Researcher: The site on this target is a mixed surface. Tyrosines and aliphatic side chains offer greasy patches along its helices, but arginines, a glutamate and small polar residues sit among them. A binder has to bury nonpolar surface there without leaving charges unpaired. The target is the RbcX chaperonin protein from Cyanobacteriota, a family known for helping Rubisco assemble. The two starting sequences are these.

Target, RbcX: MDIKSIVKRSSTTLASYLTYEAMRVVVDQLREMDPPRAHWLASFSSTGNMQDGEAYLQELLAVNRDLAFRILTVRQHLAEEVLDFLPERVKAAIAEANHKLRCDHLEQAIGWNAPTGGGDLRTESAAPE

Starting binder, 63 residues: SEEEKKEILEELISLARVASKLIMKLAKAEARGEIDEFEEGFLGDFRPDYYDLIQAIKEILNN

Folding the sequences together gives this model.
Amino acid sequence: MDIKSIVKRSSTTLASYLTYEAMRVVVDQLREMDPPRAHWLASFSSTGNMQDGEAYLQELLAVNRDLAFRILTVRQHLAEEVLDFLPERVKAAIAEANHKLRCDHLEQAIGWNAPTGGGDLRTESAAPE
Amino acid sequence: SEEEKKEILEELISLARVASKLIMKLAKAEARGEIDEFEEGFLGDFRPDYYDLIQAIKEILNN
Repeated sequence: MDIKSIVKRSSTTLASYLTYEAMRVVVDQLREMDPPRAHWLASFSSTGNMQDGEAYLQELLAVNRDLAFRILTVRQHLAEEVLDFLPERVKAAIAEANHKLRCDHLEQAIGWNAPTGGGDLRTESAAPE
Repeated sequence: SEEEKKEILEELISLARVASKLIMKLAKAEARGEIDEFEEGFLGDFRPDYYDLIQAIKEILNN
């Protein structure tokens, strides 16, 4: 039994669940003020793989930045405010993922000098053990 | 190291507590017929996750 693999799998499932809940919150918020956008997001999400929340967010970001960022904001709030028992590593991972998605999008939007291809622009920090 | 074991154990316990709470929430919704396909999928993932988390905790406590 690989304990680190169990932790990673469980954390990933939880992050995907929080993404699903965040999507529902955003759809509910939109139903009163912007019903066409609420319907669009609900329909987009029903065809998405909510079991893989990060893949879902990447797909959404490509076609609707504002809704993707809104979901990221709500997911972070759910991780920080609603789940009192959430491990700090999971909260930090969600915050880091949110930051990365925002930074990657900003770089694309302003034409930042981002090399492409392999997509390895930053020195990886490999945590020792 | 003993410090690494303590950190891993605390993380496992925290994840198990959250998984247990979400399993209870989703299972209650399922019993009421208020669960959708995505929620069924998450419930199906949280149950084996919880089992594996508990087994990992037992392994650490039993060496």

Modeller: Everything here, structures and binding outcomes alike, is computed from predicted interfaces; nothing has been measured. In the starting model, two binder helices lie on the target. Helix 1 brings Leu12, Leu15, Val18, Leu22 and Leu26 to the target's Ile3, Val7, Leu14 and Tyr17. Helix 2 brings Phe38, Phe42 and Phe46 to the region around target Tyr17 and Tyr20, and its Asp49 and Asp52 pair with target Arg9.

Researcher: The first step makes four substitutions: Glu4Ser, Glu11Thr and Lys21Val on helix 1, and Asp45Gln on helix 2. Glu11 starts out against target Val7 and paired with target Arg89. What happens?

Modeller: The combination is predicted to boost binding, so all four substitutions carry forward into the parent. Thr11 keeps Val7 but gives up the Arg89 salt bridge, while Gln45 settles against target Thr13, which Asp45 only grazed. Val21 loses Lys21's contact with target Phe85, and position 4 touches nothing steadily. A plausible reason is that a neutral polar side chain suits Thr13 better than a charged one, though the four changes are not separated.

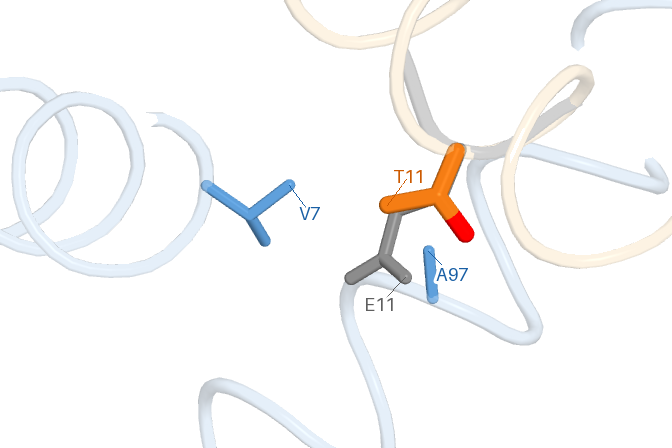
Glu11Thr beside target Val7 and Ala97, with the old side chain gray, the new one orange and the target's residues blue. In every panel, a dashed line is a polar contact in that particular model; a bond that most other predictions lack is treated as absent in the text.

Researcher: Now Leu12Val and Lys25Glu on helix 1, with Glu39Tyr and Pro48Thr on helix 2. In the parent, Glu39 lies on target Tyr20 and pairs with target Arg24, though target Glu21 is close by. Does Tyr39 do better?

Modeller: The calculation sees practically no difference, and the parent stays as it is. Tyr39 rests on target Tyr17, Tyr20, Glu21 and Arg24 and hydrogen-bonds to the last two. Elsewhere, Glu25 loses Lys25's hydrogen bond to target Tyr17, Val12 has only a light hold on target Ile3 and Val7, and Leu53 lets go of target Ser10. The gains at 39 may be offset by these losses.

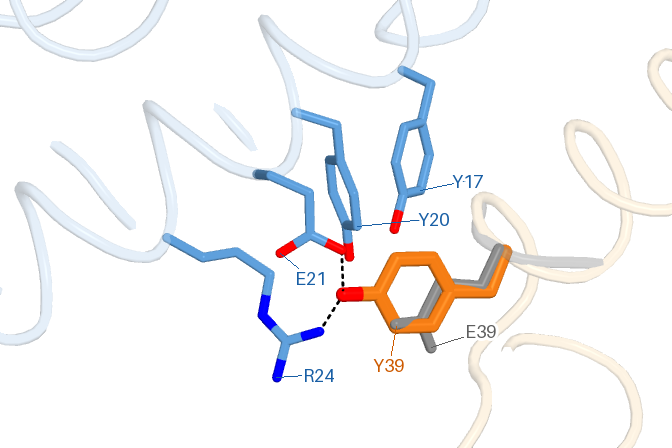
Glu39Tyr with target Tyr17, Tyr20, Glu21 and Arg24.

Researcher: The next step combines Leu26Ile, Glu39Leu and Phe46Ser. Phe46 sits against target Thr13, Leu14 and Tyr17. How does the trio fare?

Modeller: It is expected to be a weaker binder than the parent. Ser46 merely grazes Thr13, and Leu39 keeps to target Tyr17 and Tyr20 but cannot pair with Arg24. Ile26 still reaches Tyr17. The likeliest reason is that serine is too small and polar to replace a phenyl ring on this greasy patch, but the loss of charge at 39 may contribute.

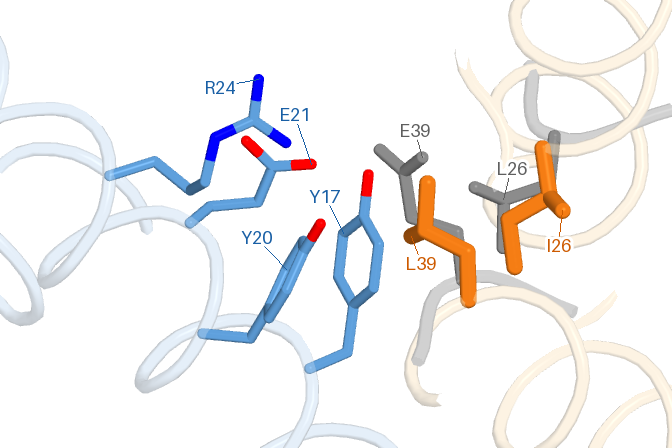
Leu26Ile and Glu39Leu with target Tyr17, Tyr20, Glu21 and Arg24.

Researcher: What about Glu39Lys, Phe42Trp and Ala56Val, all on helix 2? Phe42 is in the middle of things, against target Ser16, Tyr17, Tyr20 and Gln51.

Modeller: This step is strongly disfavored by the calculation. Trp42 keeps every one of those neighbors and adds target Met50, and Val56 gains Met1 and Ile3. Lys39, however, has no steady contact, and the backbone hydrogen bond from Phe38 to target Gln51 disappears. One inference is that a positive side chain at 39 is poorly placed near target Arg24.

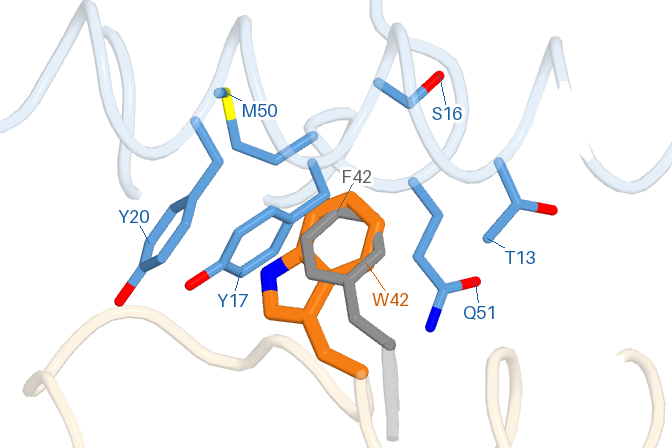
Phe42Trp with target Thr13, Ser16, Tyr17, Tyr20, Met50 and Gln51.

Researcher: Position 42 comes up again, this time going smaller: Phe42Val, alongside Glu10Leu and Val18Ala on helix 1. Val18 rests on target Leu14 in the parent.

Modeller: The design is predicted to bind much worse. Val42 retains target Tyr17 but loses Ser16, Tyr20 and Gln51, and Ala18 has only a faint touch on Leu14. Two nonpolar side chains have shrunk, so less greasy surface is probably buried. Leu10 offers little in return, just a light brush with target Arg89.

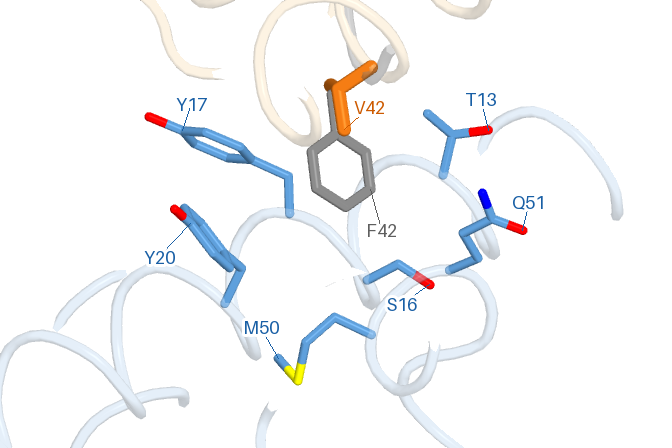
Phe42Val with target Thr13, Ser16, Tyr17, Tyr20, Met50 and Gln51.

Researcher: Then comes a step that touches both helices: Leu15Ile, Glu37Ile, Gln55Glu and Ile60Tyr. Leu15 lies on target Val7, and Ile60 on target Ile3.

Modeller: Binding is predicted to diminish sharply. Yet Ile15 still covers Val7, Tyr60 still covers Ile3, and Glu55 even gains target Met1. The contacts don't explain the drop, and nothing here singles out one of the four substitutions.

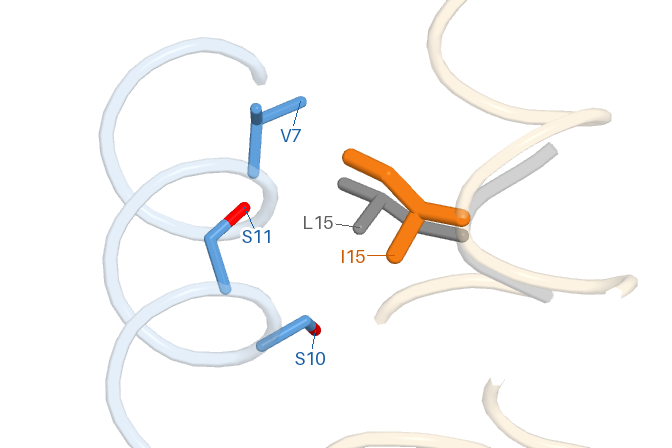
Leu15Ile with target Val7, Ser10 and Ser11.

Researcher: Phe42Trp returns with different partners: Asp36Phe in the loop, plus Glu39Asp and Glu59Asp. The parent's Asp36 hydrogen-bonds to target Tyr20. Does the new company help?

Modeller: No, this version is expected to be a far weaker binder. The model doesn't settle on a trustworthy arrangement, so the new contacts can't be described. Asp39 keeps the negative charge but is shorter than glutamate, which may put target Arg24 out of reach. That is a guess, and Phe36 could matter just as much.

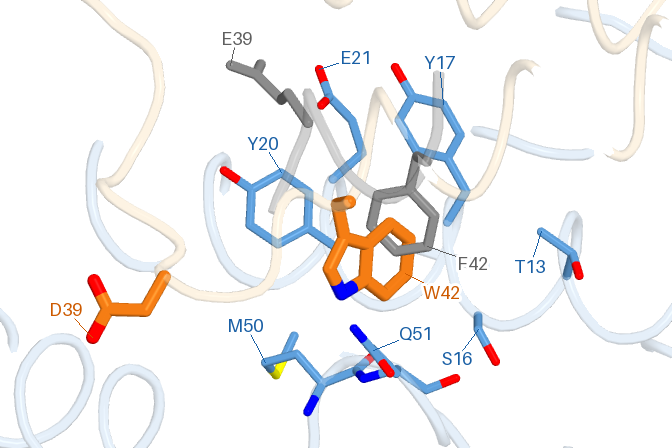
Phe42Trp and Glu39Asp with target Thr13, Ser16, Tyr17, Tyr20, Glu21, Met50 and Gln51.

Researcher: Next are Lys25Ala, Phe46Met, Pro48Tyr and Asp49Ser. Asp49 is a busy residue: it pairs with target Arg9, lies on Ser10 and hydrogen-bonds to Thr13.

Modeller: The calculation disfavors this one heavily. Ser49 loses Arg9 and has only marginal contact with Ser10 and Thr13, while Ala25 drops the hydrogen bond to target Tyr17. Met46 holds all three of Phe46's neighbors. Losing two polar anchors at once is the likely cost, since the small side chains at 25 and 49 don't replace them.

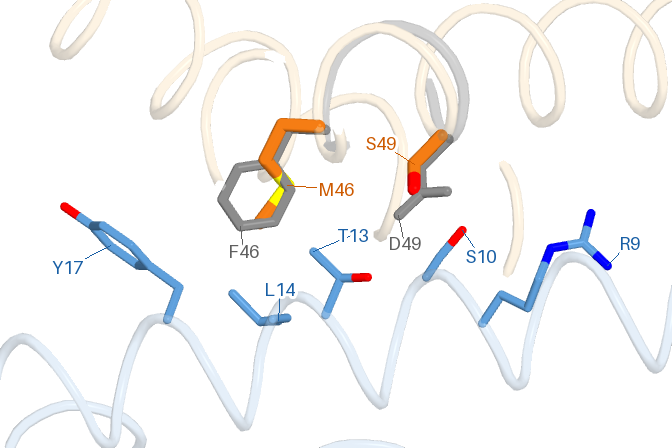
Phe46Met and Asp49Ser with target Arg9, Ser10, Thr13, Leu14 and Tyr17.

Researcher: Phe46Met also appears with Ser14Asn and Arg17Leu, two helix 1 positions that have no steady contact in the parent. What does methionine do in this setting?

Modeller: The step is predicted to bind worse, though not drastically. The binder shifts on the target. Met46 keeps Leu14 and Tyr17 but loses Thr13, and Gln45 leaves Thr13 too. Asp36 gains a salt bridge with target Arg24, which evidently isn't enough. Methionine is greasy but not aromatic, and that may be why it falls short of phenylalanine.

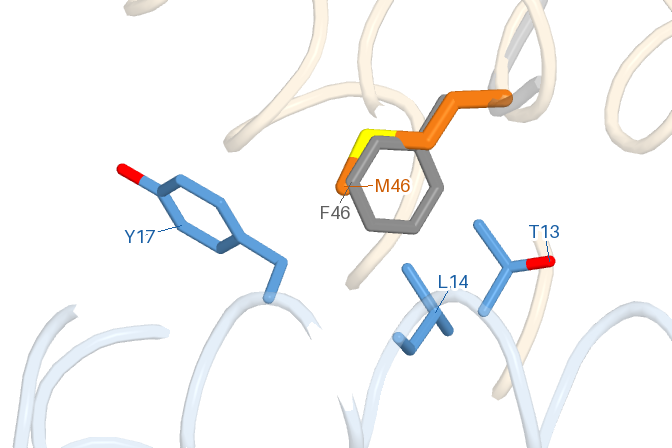
Phe46Met with target Thr13, Leu14 and Tyr17.

Researcher: Consider Glu10Arg, Ser14Phe and Leu53Lys. Of the three, only Leu53 has steady contacts in the parent, with target Ile6 and Ser10.

Modeller: A much weaker binder is expected. The predicted pose is too uncertain to read contacts from. Leu53Lys puts a positive charge where a greasy side chain met Ile6, close to target Arg9, so it is a reasonable suspect, but the other two aren't cleared.

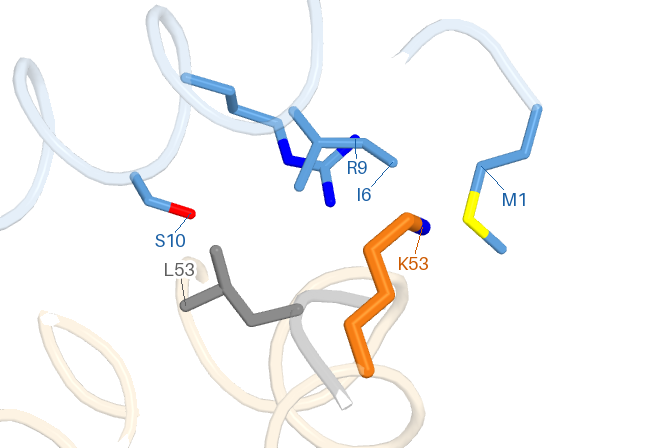
Leu53Lys with target Met1, Ile6, Arg9 and Ser10.

Researcher: Leucine 53 changes more gently in the following step, Leu53Ile, but with Leu26Glu, Phe38Arg and Gln45Tyr. Phe38 lies on target Tyr20 and Met50, and its backbone hydrogen-bonds to Gln51.

Modeller: That set is predicted to bind far worse, again without a dependable pose. Leu26Glu replaces a greasy contact on target Tyr17 with a negative charge, and target Glu21 is nearby, so repulsion is one possible reason. The step can't tell us whether Arg38, Tyr45 or Ile53 does harm by itself.

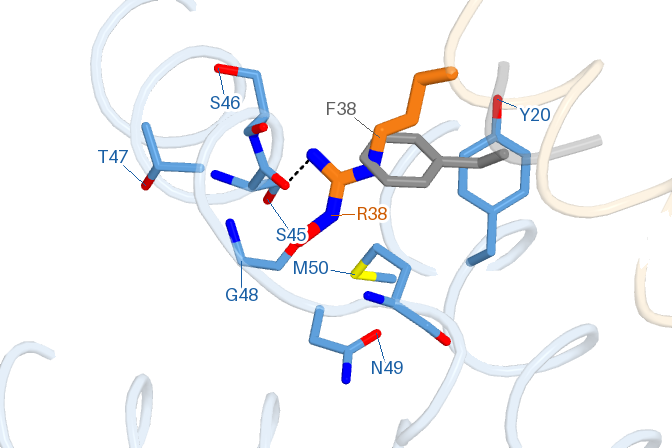
Phe38Arg with target Tyr20, Ser45, Ser46, Thr47, Gly48, Asn49 and Met50.

Researcher: Phe38 also becomes leucine, together with Leu12His, Leu15Ala and Glu59Gln. What does the calculation make of that?

Modeller: It strongly disfavors the combination, and no reliable contacts emerge. In the parent, Leu12 covers target Ile3 and Leu15 covers Val7. Histidine is more polar and alanine much smaller, so helix 1 probably loses part of its greasy face. Leu38's own share is unknown.

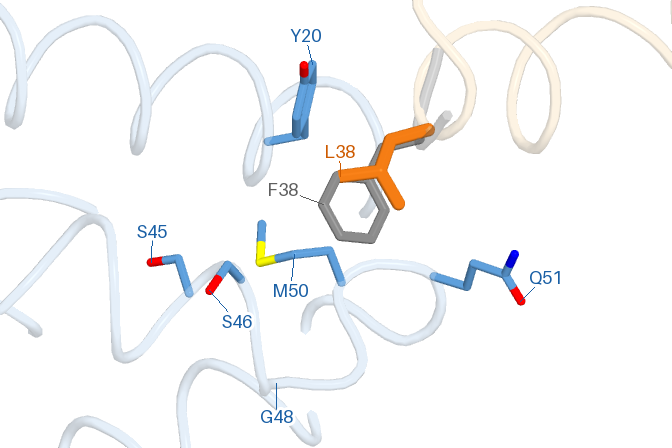
Phe38Leu with target Tyr20, Ser45, Ser46, Gly48, Met50 and Gln51.

Researcher: Three helix 2 substitutions follow: Glu39Met, Gly41Pro and Gln45Leu. Could greasier side chains pay off here?

Modeller: They are expected to give a weaker binder. Met39 stays on target Tyr20 but loses the salt bridge with Arg24, and Leu45 moves from target Thr13 to Gln51. Pro41 gains a backbone hydrogen bond to Gln51, while Phe38 gives up its own. The missing charge opposite Arg24 is the simplest explanation, though not a proven one.

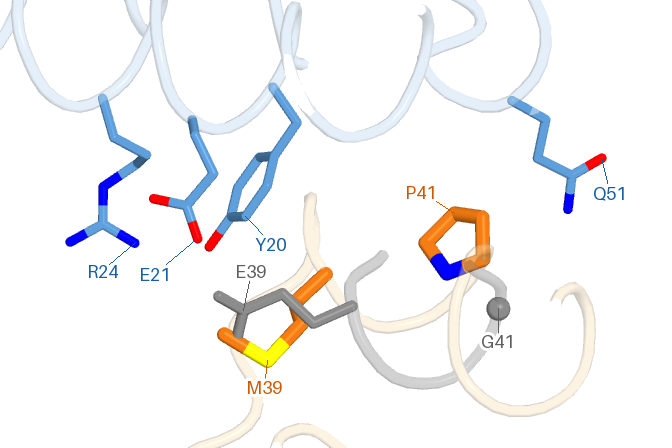
Glu39Met and Gly41Pro with target Tyr20, Glu21, Arg24 and Gln51.

Researcher: Glu39Leu comes back, now with Val18Gln and Leu53Ser. Val18 faces target Leu14, and Leu53 faces Ile6 and Ser10.

Modeller: Binding is predicted to fall a long way, and the pose is unreliable. Two nonpolar contacts become polar while the one charged partner of Arg24 becomes greasy. Each change runs against its surroundings, which probably accounts for the result, but their shares can't be divided.

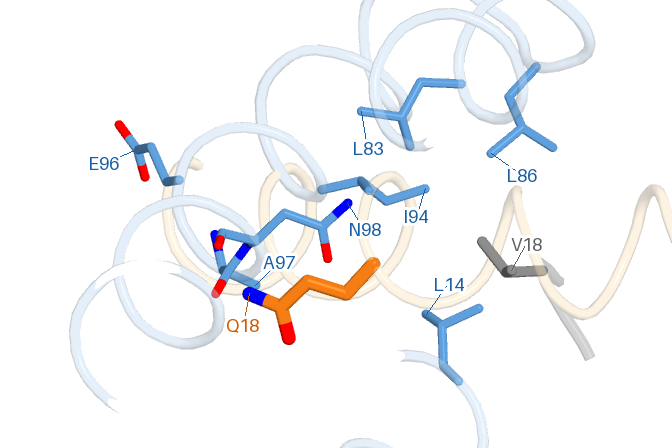
Val18Gln with target Leu14, Leu83, Leu86, Ile94, Glu96, Ala97 and Asn98.

Researcher: Now Leu22Phe on helix 1, with Phe38Asp and Asp49Asn on helix 2. One phenyl ring arrives, another leaves, and a charge near target Arg9 is neutralized. Where does that land?

Modeller: It is favored by the calculation over the parent, so all three substitutions are kept. Phe22 holds target Tyr17 and adds Leu14 and Val82. Asp38 still lies on Tyr20 and Met50, with its backbone hydrogen bond to Gln51 intact. Asn49 hydrogen-bonds to Arg9 and Thr13 and stays on Ser10. The larger greasy surface at 22 is a likely contributor; the contacts don't show what Asp38 adds.

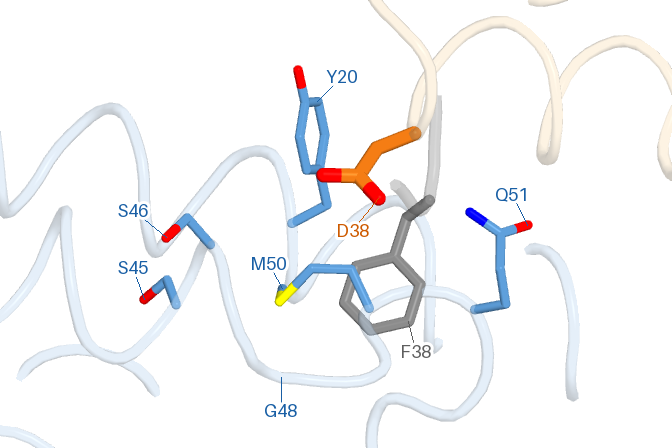
Phe38Asp with target Tyr20, Ser45, Ser46, Gly48, Met50 and Gln51.

Researcher: With that as the parent, the next step is Glu2Ile near the start of the chain, plus Ala56Ser and Ile57Leu towards the end of helix 2. These sit at the margin. Do they matter?

Modeller: Apparently so: the step is predicted to bind far worse. The binder shifts, Ser56 loses Ala56's light touch on target Ile3 and Ile6, and Leu57 only brushes Ile6. Those are small changes for so large a drop, and the contacts leave it unexplained.

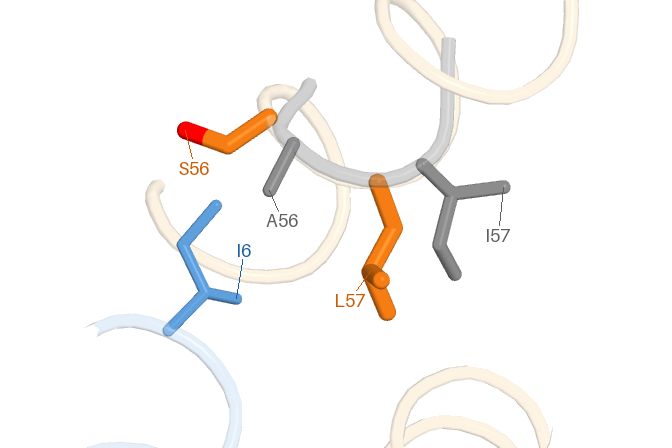
Ala56Ser and Ile57Leu with target Ile6.

Researcher: Then Lys5Phe, Leu9Glu and Glu59Trp. Neither 5 nor 9 has a steady target contact, and Glu59 barely reaches target Met1.

Modeller: Predicted binding is essentially unchanged, and the parent is retained. Trp59 lies on target Met1 and Ile3, and Phe42 picks up Met50 as the pose moves. Phe5 and Glu9 remain without steady contacts. Extra contact at the edge evidently isn't enough to raise the prediction.

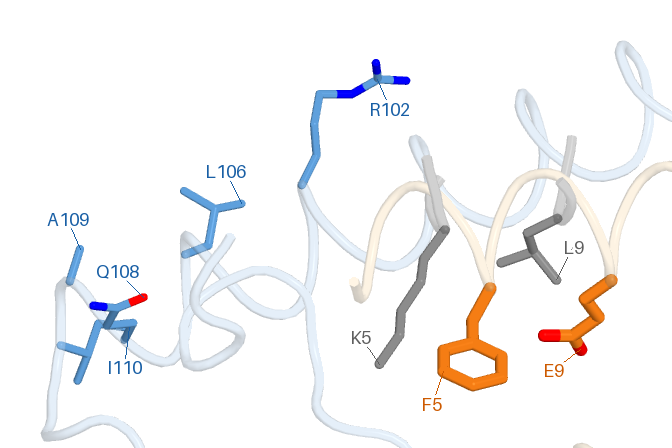
Lys5Phe and Leu9Glu with target Arg102, Leu106, Gln108, Ala109 and Ile110.

Researcher: Which design is the overall best, then?

Modeller: It is the parent carrying Glu4Ser, Glu11Thr, Lys21Val, Asp45Gln, Leu22Phe, Phe38Asp and Asp49Asn. It is predicted to bind far better than the starting design, with a confidently modelled interface.

Final binder: SEESKKEILETLISLARVASVFIMKLAKAEARGEIDEDEEGFLGQFRPNYYDLIQAIKEILNN

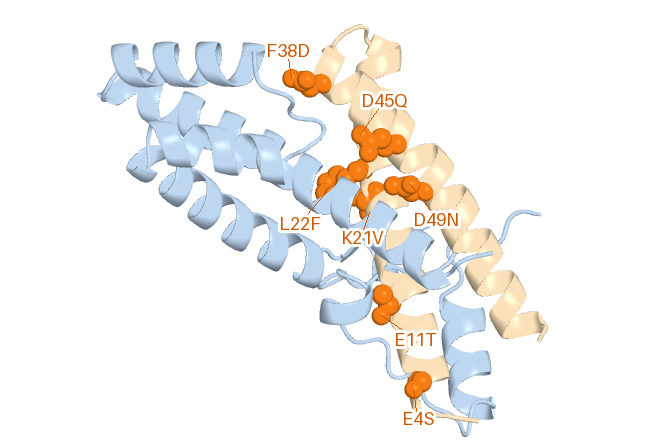
The whole final complex, target pale blue and binder pale orange, with the side chains that differ from the start as orange spheres.

Researcher: So what does this target want from a binder?

Modeller: The predictions favor a greasy face on helix 1: leucine at 12, 15 and 26, valine at 18 and phenylalanine at 22, covering target Ile3, Val7, Leu14 and Tyr17. Valine at 12 is tolerated in one mixed step, but polar or much smaller replacements along this face appear only in designs predicted to be far weaker. On helix 2, phenylalanine at 42 and 46 and leucine at 53 are the safest choices. Every alternative tried there comes with a worse prediction, even tryptophan at 42, which keeps the contacts.

Between those greasy residues, the target wants matched polar partners. Glutamate at 39 suits Arg24; tyrosine there breaks even, while leucine, methionine, lysine and aspartate all sit in weaker designs. Asparagine at 49 and aspartate at 52 both engage Arg9, and glutamine at 45 suits Thr13. Lysine at 25 reaches Tyr17 and Glu21, and aspartate at 36 reaches Tyr20. Position 38 accepts aspartate, for reasons the contacts leave open.

What to avoid is a charge buried against the greasy patches, a shrunken side chain in the middle of the interface, or a greasy one facing Arg24. Since the substitutions always come in groups, these are leanings of the predictions, not verdicts on single residues.